The target is glutamate racemase from Bacillota.

Target sequence: MDYRPVGIFDSGMGGLTAVRVLRELLPGEDIAYLGDTARVPYGGRSVAELIEIARSDARFLRARAIKAMLVACGTVSSNCLDEVEKTAGVPVIGVVKPAAAEAAASTKNGRVGVLSTVATTRSGAFVRELKAIDPAIEPVASGSPLLVPLVEAGRSDPADPEVAAAVEECLRDVRAAGVDTLILGCTHFPLLSEAIAAYMGEGVTLIDSGAAGARALAALLEKNSLRSPRRSFGRTACYASGDPVEFARVAELFLRRDMSNTVFKTAVL

Starting nanobody, numbered sequentially along its chain: QLQLVESGGGLVQAGGSMRLSCAASRNFEYVIMGWHRQAPGKQRELVAKILGSITEYADSVKGRFTISRDNTKNTVYLQMNSLKVEDTAVYYCAAEIGIRGRFYWGQGTQVTVSS

Folding the sequences together gives this model.
Amino acid sequence: MDYRPVGIFDSGMGGLTAVRVLRELLPGEDIAYLGDTARVPYGGRSVAELIEIARSDARFLRARAIKAMLVACGTVSSNCLDEVEKTAGVPVIGVVKPAAAEAAASTKNGRVGVLSTVATTRSGAFVRELKAIDPAIEPVASGSPLLVPLVEAGRSDPADPEVAAAVEECLRDVRAAGVDTLILGCTHFPLLSEAIAAYMGEGVTLIDSGAAGARALAALLEKNSLRSPRRSFGRTACYASGDPVEFARVAELFLRRDMSNTVFKTAVL
Amino acid sequence: QLQLVESGGGLVQAGGSMRLSCAASRNFEYVIMGWHRQAPGKQRELVAKILGSITEYADSVKGRFTISRDNTKNTVYLQMNSLKVEDTAVYYCAAEIGIRGRFYWGQGTQVTVSS
Repeated sequence: MDYRPVGIFDSGMGGLTAVRVLRELLPGEDIAYLGDTARVPYGGRSVAELIEIARSDARFLRARAIKAMLVACGTVSSNCLDEVEKTAGVPVIGVVKPAAAEAAASTKNGRVGVLSTVATTRSGAFVRELKAIDPAIEPVASGSPLLVPLVEAGRSDPADPEVAAAVEECLRDVRAAGVDTLILGCTHFPLLSEAIAAYMGEGVTLIDSGAAGARALAALLEKNSLRSPRRSFGRTACYASGDPVEFARVAELFLRRDMSNTVFKTAVL
Repeated sequence: QLQLVESGGGLVQAGGSMRLSCAASRNFEYVIMGWHRQAPGKQRELVAKILGSITEYADSVKGRFTISRDNTKNTVYLQMNSLKVEDTAVYYCAAEIGIRGRFYWGQGTQVTVSS
């Protein structure tokens, strides 16, 4: 048992989905969340840049005396997980393995789509993990720079023609391949889930990589005997490297209005 | 797709014990697994769920039922003690998957508790 907080980081606000899910699963845990909103988006950066950013993020959370870390960012989980593990000094989990496992459990026809950033797609991490679980799975990956900027601008309405057009452009080939499961390989994409579901159709199961990561973090805490003994609700500290007031305003969407025991602070990275 | 096959149901006297098993076709380490039940004329209700070692129980079964798992056998168990007539139902193994919480069900196994 361990009273220390868990650390969670993401490039932006999307990782708050993982915070919400973890609070539901383990309500006594203290959470230190970092959203690197000053440097978002990560998905177009080189691996060398991502490594330096990921080290900076990991050092920040380590300084908060965390006991374990979730890399909620699909781009960092895909490209830099080893570097985060070296820096963190505590157990670390990413989103690729748990999201791929959930997708493999879901698919009937073996055709699994992956929607992610360009850097995540180039890494091949989701494709490799799906094939490692079941060589009969046929992954269909789409990498796009279009969706994260829309979500960061607060645009996610399925009736918004620019959102609908971007979703169609990103997923046209994935839909044509006849996937029955689609991994949302970026923490921002669940905010687009209505628009994505409208385009992909009712028969396609959407996998939230941030939520899958939160479940895996909960399992990691149990395996390592790191669960908090706290009987009351834990506290969440949300750090943003950009404007924390703007971050707090948007956080309500990801936390589904549960702002209790939550504070917002500035991170200097 | 994860396929789920329940076994272990049957007839038992009130106060007795029974263990249900659910064999899964694939590893479920990161998947929420559960047991639900449906009594005649009633809606299906959650009995217990498990993720790794994290468990949750319906109030009506707390202290009497235990959900557990064996990863080496890809199997989820429901140990039912101090059984009551009102526990009579078809018991279903379930996996909860995806952003909308889609359930993947087994075929069910009948548990009948006689007085």

Every structure and binding effect described here is computed, not measured.

## Ile99 to phenylalanine

Would the I99F mutant bind more weakly than the starting design, or more strongly? More weakly, by prediction. In the binder's CDR3, Ile99 rests against target Pro190, Leu206 and Asp208 and hydrogen-bonds to Leu206, backbone to backbone. Phenylalanine keeps all this and reaches target Leu184 and Ser193, but binder Ile97 loses target Glu102, and binder Tyr104 loses its hydrogen bond to target Thr205. The ring may displace the surrounding loop, and Ile99 stays.

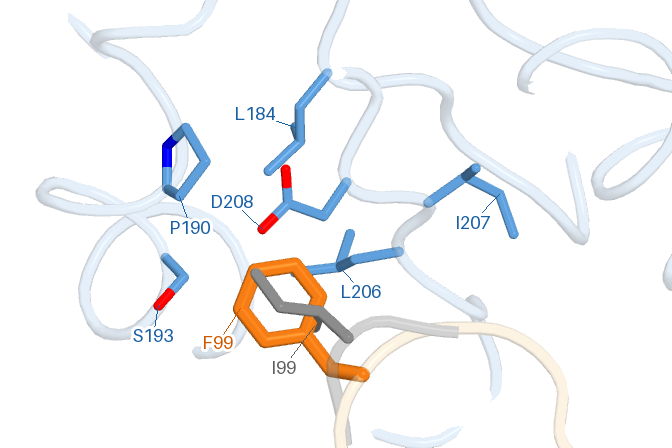
I99F near target Pro190, Leu206 and Asp208, with the old side chain gray, the new one orange and target residues blue. Throughout, dashed lines are the polar contacts of just the one model drawn; the text follows the consensus of the predictions, so the two can differ.

## Tyr30 to tryptophan

Does the Y30W mutant lose affinity for the target? No, it is predicted to gain affinity. Tyr30 in CDR1 lies against target Pro98 and Ala216, and tryptophan extends the contact to Lys97 and Ala101. Its broader ring probably covers this helical surface more fully. The mutant becomes the running best.

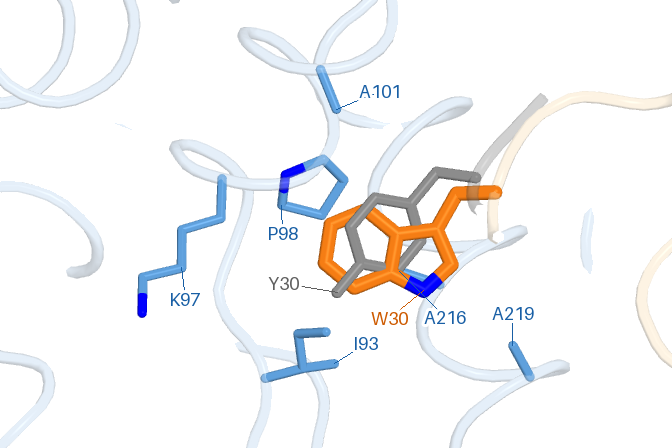
Y30W beside target Lys97, Pro98, Ala101 and Ala216.

## Gly98 to asparagine

If the binder carried G98N, would its binding get stronger? No, predicted binding weakens sharply, so glycine stays. The backbone of Gly98 in CDR3 hydrogen-bonds to target Glu102, whereas the mutant cannot be placed reliably on the target. The loop may lack room for a side chain or need glycine's flexibility.

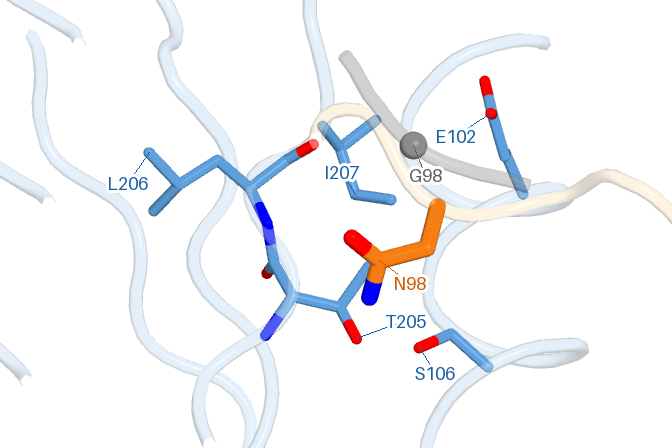
G98N laid onto the earlier design's pose, near target Glu102, Ser106 and Leu206.

## Arg26 to tryptophan

Would R26W make binding weaker than in the running best, or stronger? Weaker, the prediction says. Arg26 in CDR1 forms a salt bridge with target Asp134. Tryptophan trades it for contact with target Ala105, and binder Gln1 loses its backbone hydrogen bond to target Thr107. The new packing apparently cannot repay the lost charge pair, and Arg26 remains.

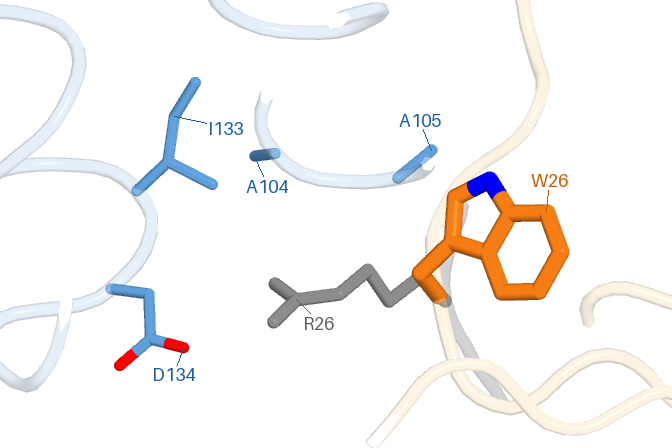
R26W beside target Ala105 and Asp134.

## Trp30 to glutamine

Does the W30Q swap cost affinity? Yes, the computed loss is large, and Trp30 is kept. Its ring spans target Lys97, Pro98, Ala101 and Ala216, while glutamine yields no dependable bound arrangement. A flexible polar amide is probably a poor substitute for that broad, flat surface.

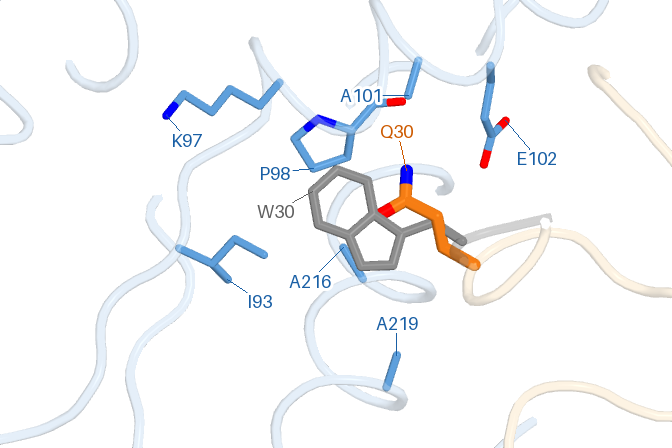
W30Q near target Lys97, Pro98, Ala101 and Ala216.

## Gly52 to serine

With G52S, would the binder hold the target more tightly? Yes, it is expected to. Gly52 in CDR2 makes no consistent contact, but serine meets target Ala219 and Glu222, and binder Ile54 gains target Ala218. A small side chain seems to fill a gap beside this helix. G52S joins Y30W in the running best.

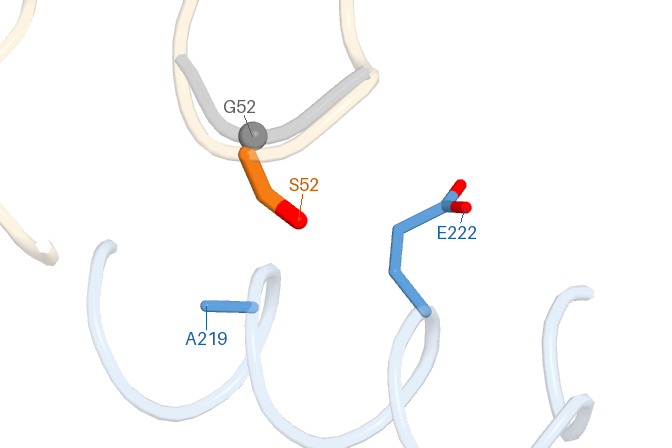
G52S beside target Ala219 and Glu222.

## Ser53 to histidine

Would the S53H mutant bind more weakly or more strongly? Probably neither, as the predictions are roughly equal. Ser53 in CDR2 only grazes target Glu222, and histidine lies more fully against it. The added contact brings no evident benefit, so serine stays.

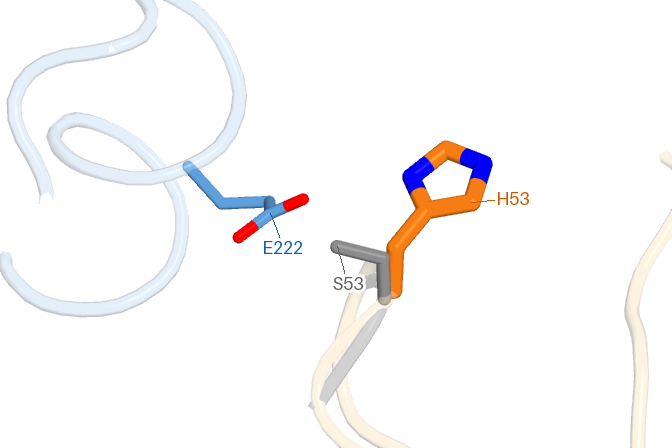
S53H next to target Glu222.

## Trp30 to methionine

Does the W30M mutant lose affinity? Yes, predicted affinity falls steeply. Methionine still touches target Pro98 and Ala216 but gives up Lys97, Ala101 and the hydrogen bond from the binder backbone to target Arg215. Binder Ser52 also parts from target Glu222. Hydrophobic character alone appears insufficient without an aromatic ring's breadth, and Trp30 remains.

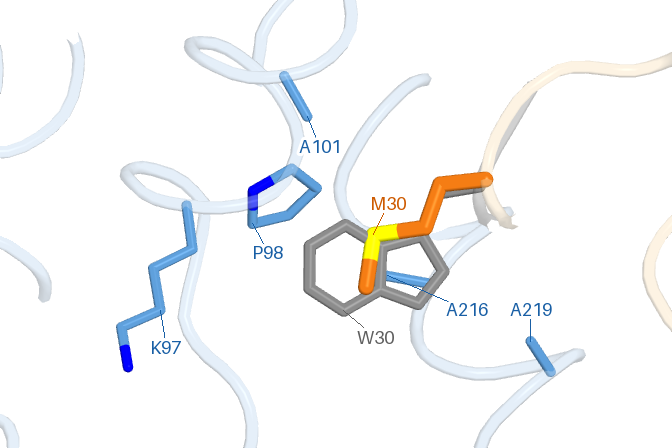
W30M near target Lys97, Pro98, Ala101 and Ala216.

## Leu51 to tyrosine

If the binder carried L51Y, would binding strengthen? No, it is modelled to weaken, and leucine is retained. Leu51 in CDR2 nestles against target Leu25 and Arg215. Tyrosine keeps Arg215 and hydrogen-bonds to its backbone, but leaves Leu25.

Other contacts shift too. Binder Ser53 and Arg102 gain hydrogen bonds to target Arg227 and Gly203 respectively, and binder Ile54 moves from target Ala218 to Leu25. Meanwhile, binder Trp30 loses its bond to target Arg215, and binder Ser52 loses target Glu222. The larger ring may disturb the fit by more than the new bonds repay.

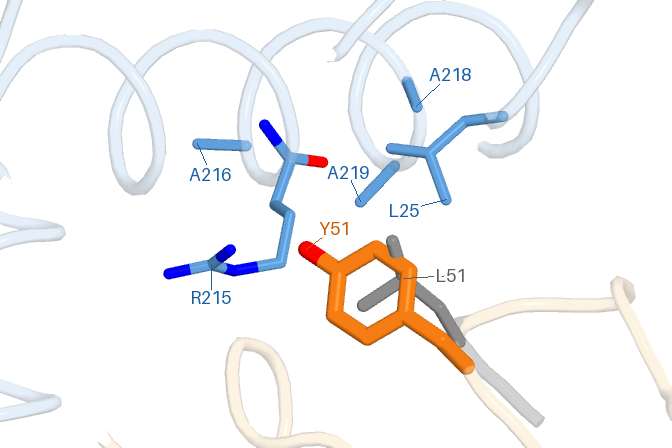
L51Y beside target Leu25, Arg215 and Ala218.

## Ile99 to alanine

Would I99A bind more weakly than the running best, or more strongly? Most likely neither, with predicted binding about level. Alanine loses target Pro190 but keeps Leu206, Asp208 and the backbone bond to Leu206, while binder Arg100 picks up target Ala197. Taken with I99F, this suggests that backbone pairing matters more here than side-chain bulk. The running best keeps Ile99.

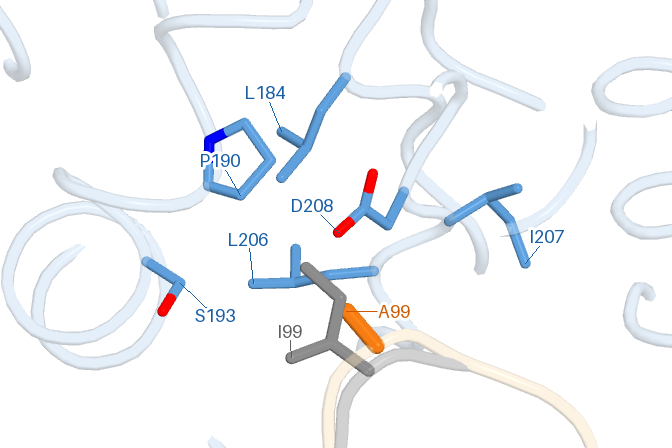
I99A near target Pro190, Leu206 and Asp208.

## Trp30 to asparagine

Is affinity lost with W30N? Yes, a great deal by prediction, so the swap is dropped. Trp30 covers target Lys97, Pro98, Ala101 and Ala216 and bonds through its backbone to Arg215, but the mutant has no trustworthy placement. Like glutamine, asparagine presumably offers too little nonpolar surface.

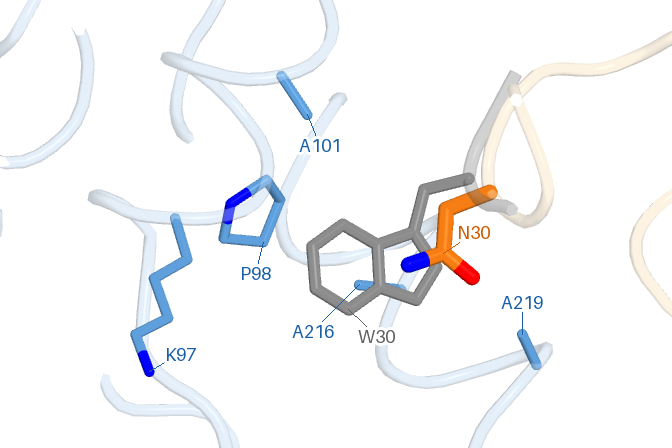
W30N near target Lys97, Pro98, Ala101 and Ala216.

## Ser52 to leucine

Would binding get stronger with S52L? No, it is expected to weaken instead. Leucine keeps serine's contact with target Ala219 but loses Glu222, and binder Ile54 comes away from target Ala218. The space seems to suit a small polar group better than a bulky hydrophobic one, and Ser52 stays.

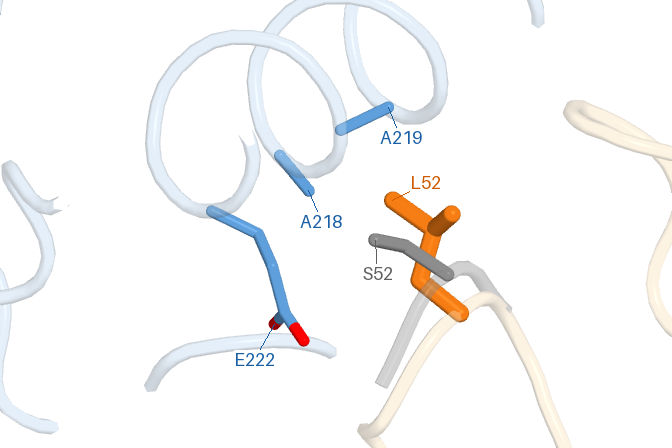
S52L beside target Ala218, Ala219 and Glu222.

## Leu51 to lysine

Would the L51K mutant be a weaker binder or a stronger one? Far weaker, as computed, so Leu51 remains. Leucine sits against target Leu25 and Arg215, while lysine leaves the bound arrangement uncertain. A positive charge is plausibly unwelcome between a hydrophobic side chain and an arginine.

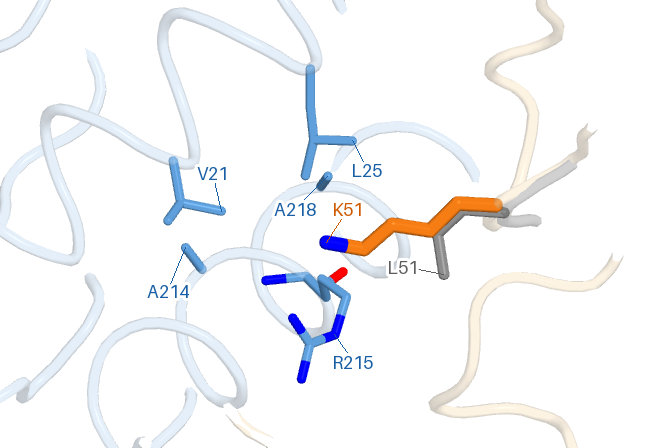
L51K laid onto the earlier design's pose, near target Leu25 and Arg215.

## Phe28 to leucine

Does the F28L mutant give up affinity? No, predicted affinity rises, and the swap enters the running best. Phe28 in CDR1 has no lasting target contact, and leucine only brushes target Ala105. Binder Tyr104 gains target Lys108, yet binder Gln1 and Leu2 lose backbone bonds to target Thr107 and Ala105, and binder Ser52 loses target Glu222. These contacts do not readily explain the gain.

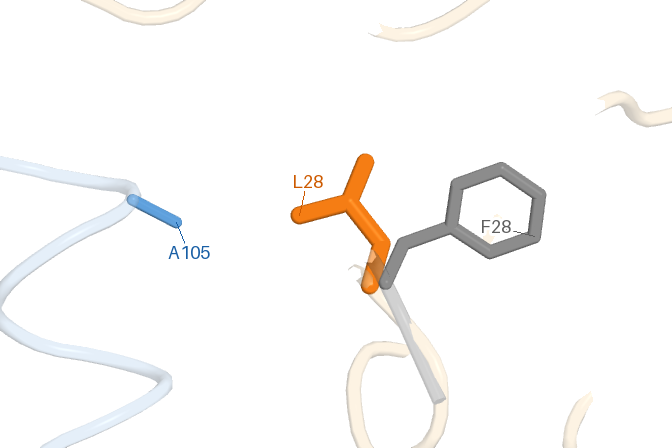
F28L next to target Ala105.

## Tyr104 to phenylalanine

If the binder carried Y104F, would it bind more strongly? No, modelled binding stays about the same. Removing this CDR3 hydroxyl ends the hydrogen bonds to target Ser106 and Thr205, but the ring still leans on Ser106 and Lys108, and binder Ser52 regains target Glu222. The hydroxyl looks dispensable, though Tyr104 is kept.

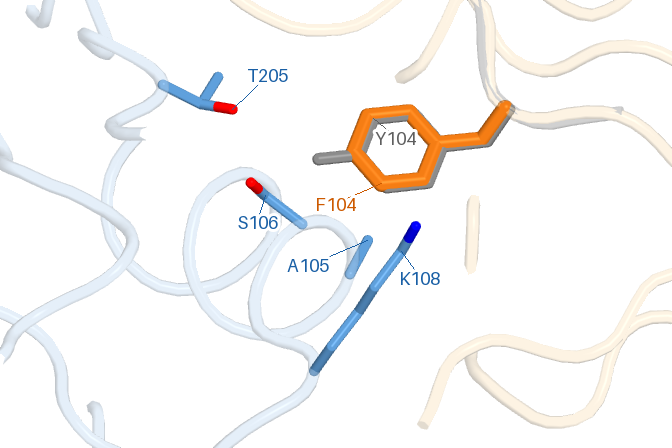
Y104F beside target Ser106, Lys108 and Thr205.

## Gly98 to histidine

Would G98H weaken binding or strengthen it? It is predicted to weaken it greatly, and Gly98 stays. Glycine's backbone bonds to target Glu102, but no convincing complex emerges with histidine. As with asparagine, a side chain may crowd the target or distort the loop.

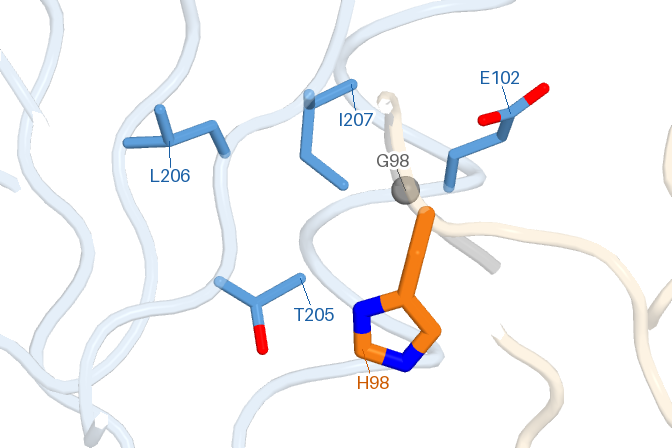
G98H near target Glu102, Thr205, Leu206 and Ile207.

## What does this target want from a binder?

The best design overall carries Y30W+G52S+F28L. It is predicted to bind far better than the starting design, with a confidently modelled interface.

Final sequence: QLQLVESGGGLVQAGGSMRLSCAASRNLEWVIMGWHRQAPGKQRELVAKILSSITEYADSVKGRFTISRDNTKNTVYLQMNSLKVEDTAVYYCAAEIGIRGRFYWGQGTQVTVSS

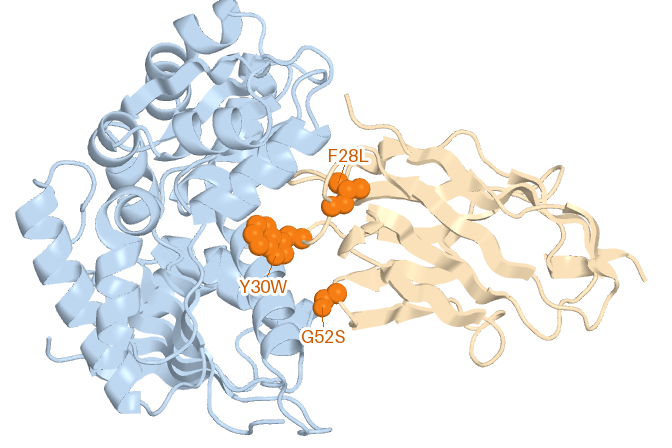
The final complex, with the target pale blue, the binder pale orange and the Y30W+G52S+F28L side chains as orange spheres.

In CDR1, the predictions favor a broad aromatic at position 30, best supplied by tryptophan against the target helices around Pro98 and Ala216. They also favor Arg26 paired with target Asp134 and, for unclear reasons, leucine at 28. In CDR2, they prefer leucine at 51 against target Leu25 and Arg215, and a small serine at 52 beside target Ala219. In CDR3, they favor glycine at 98 near target Glu102 and a modest aliphatic residue at 99 whose backbone pairs with target Leu206.

Binder position 53 tolerates histidine, and 104 tolerates phenylalanine. The predictions argue against nonaromatic residues at 30, losing the charge at 26, tyrosine or lysine at 51, replacing Gly98, and extra bulk at 52 or 99, even where a swap adds contacts.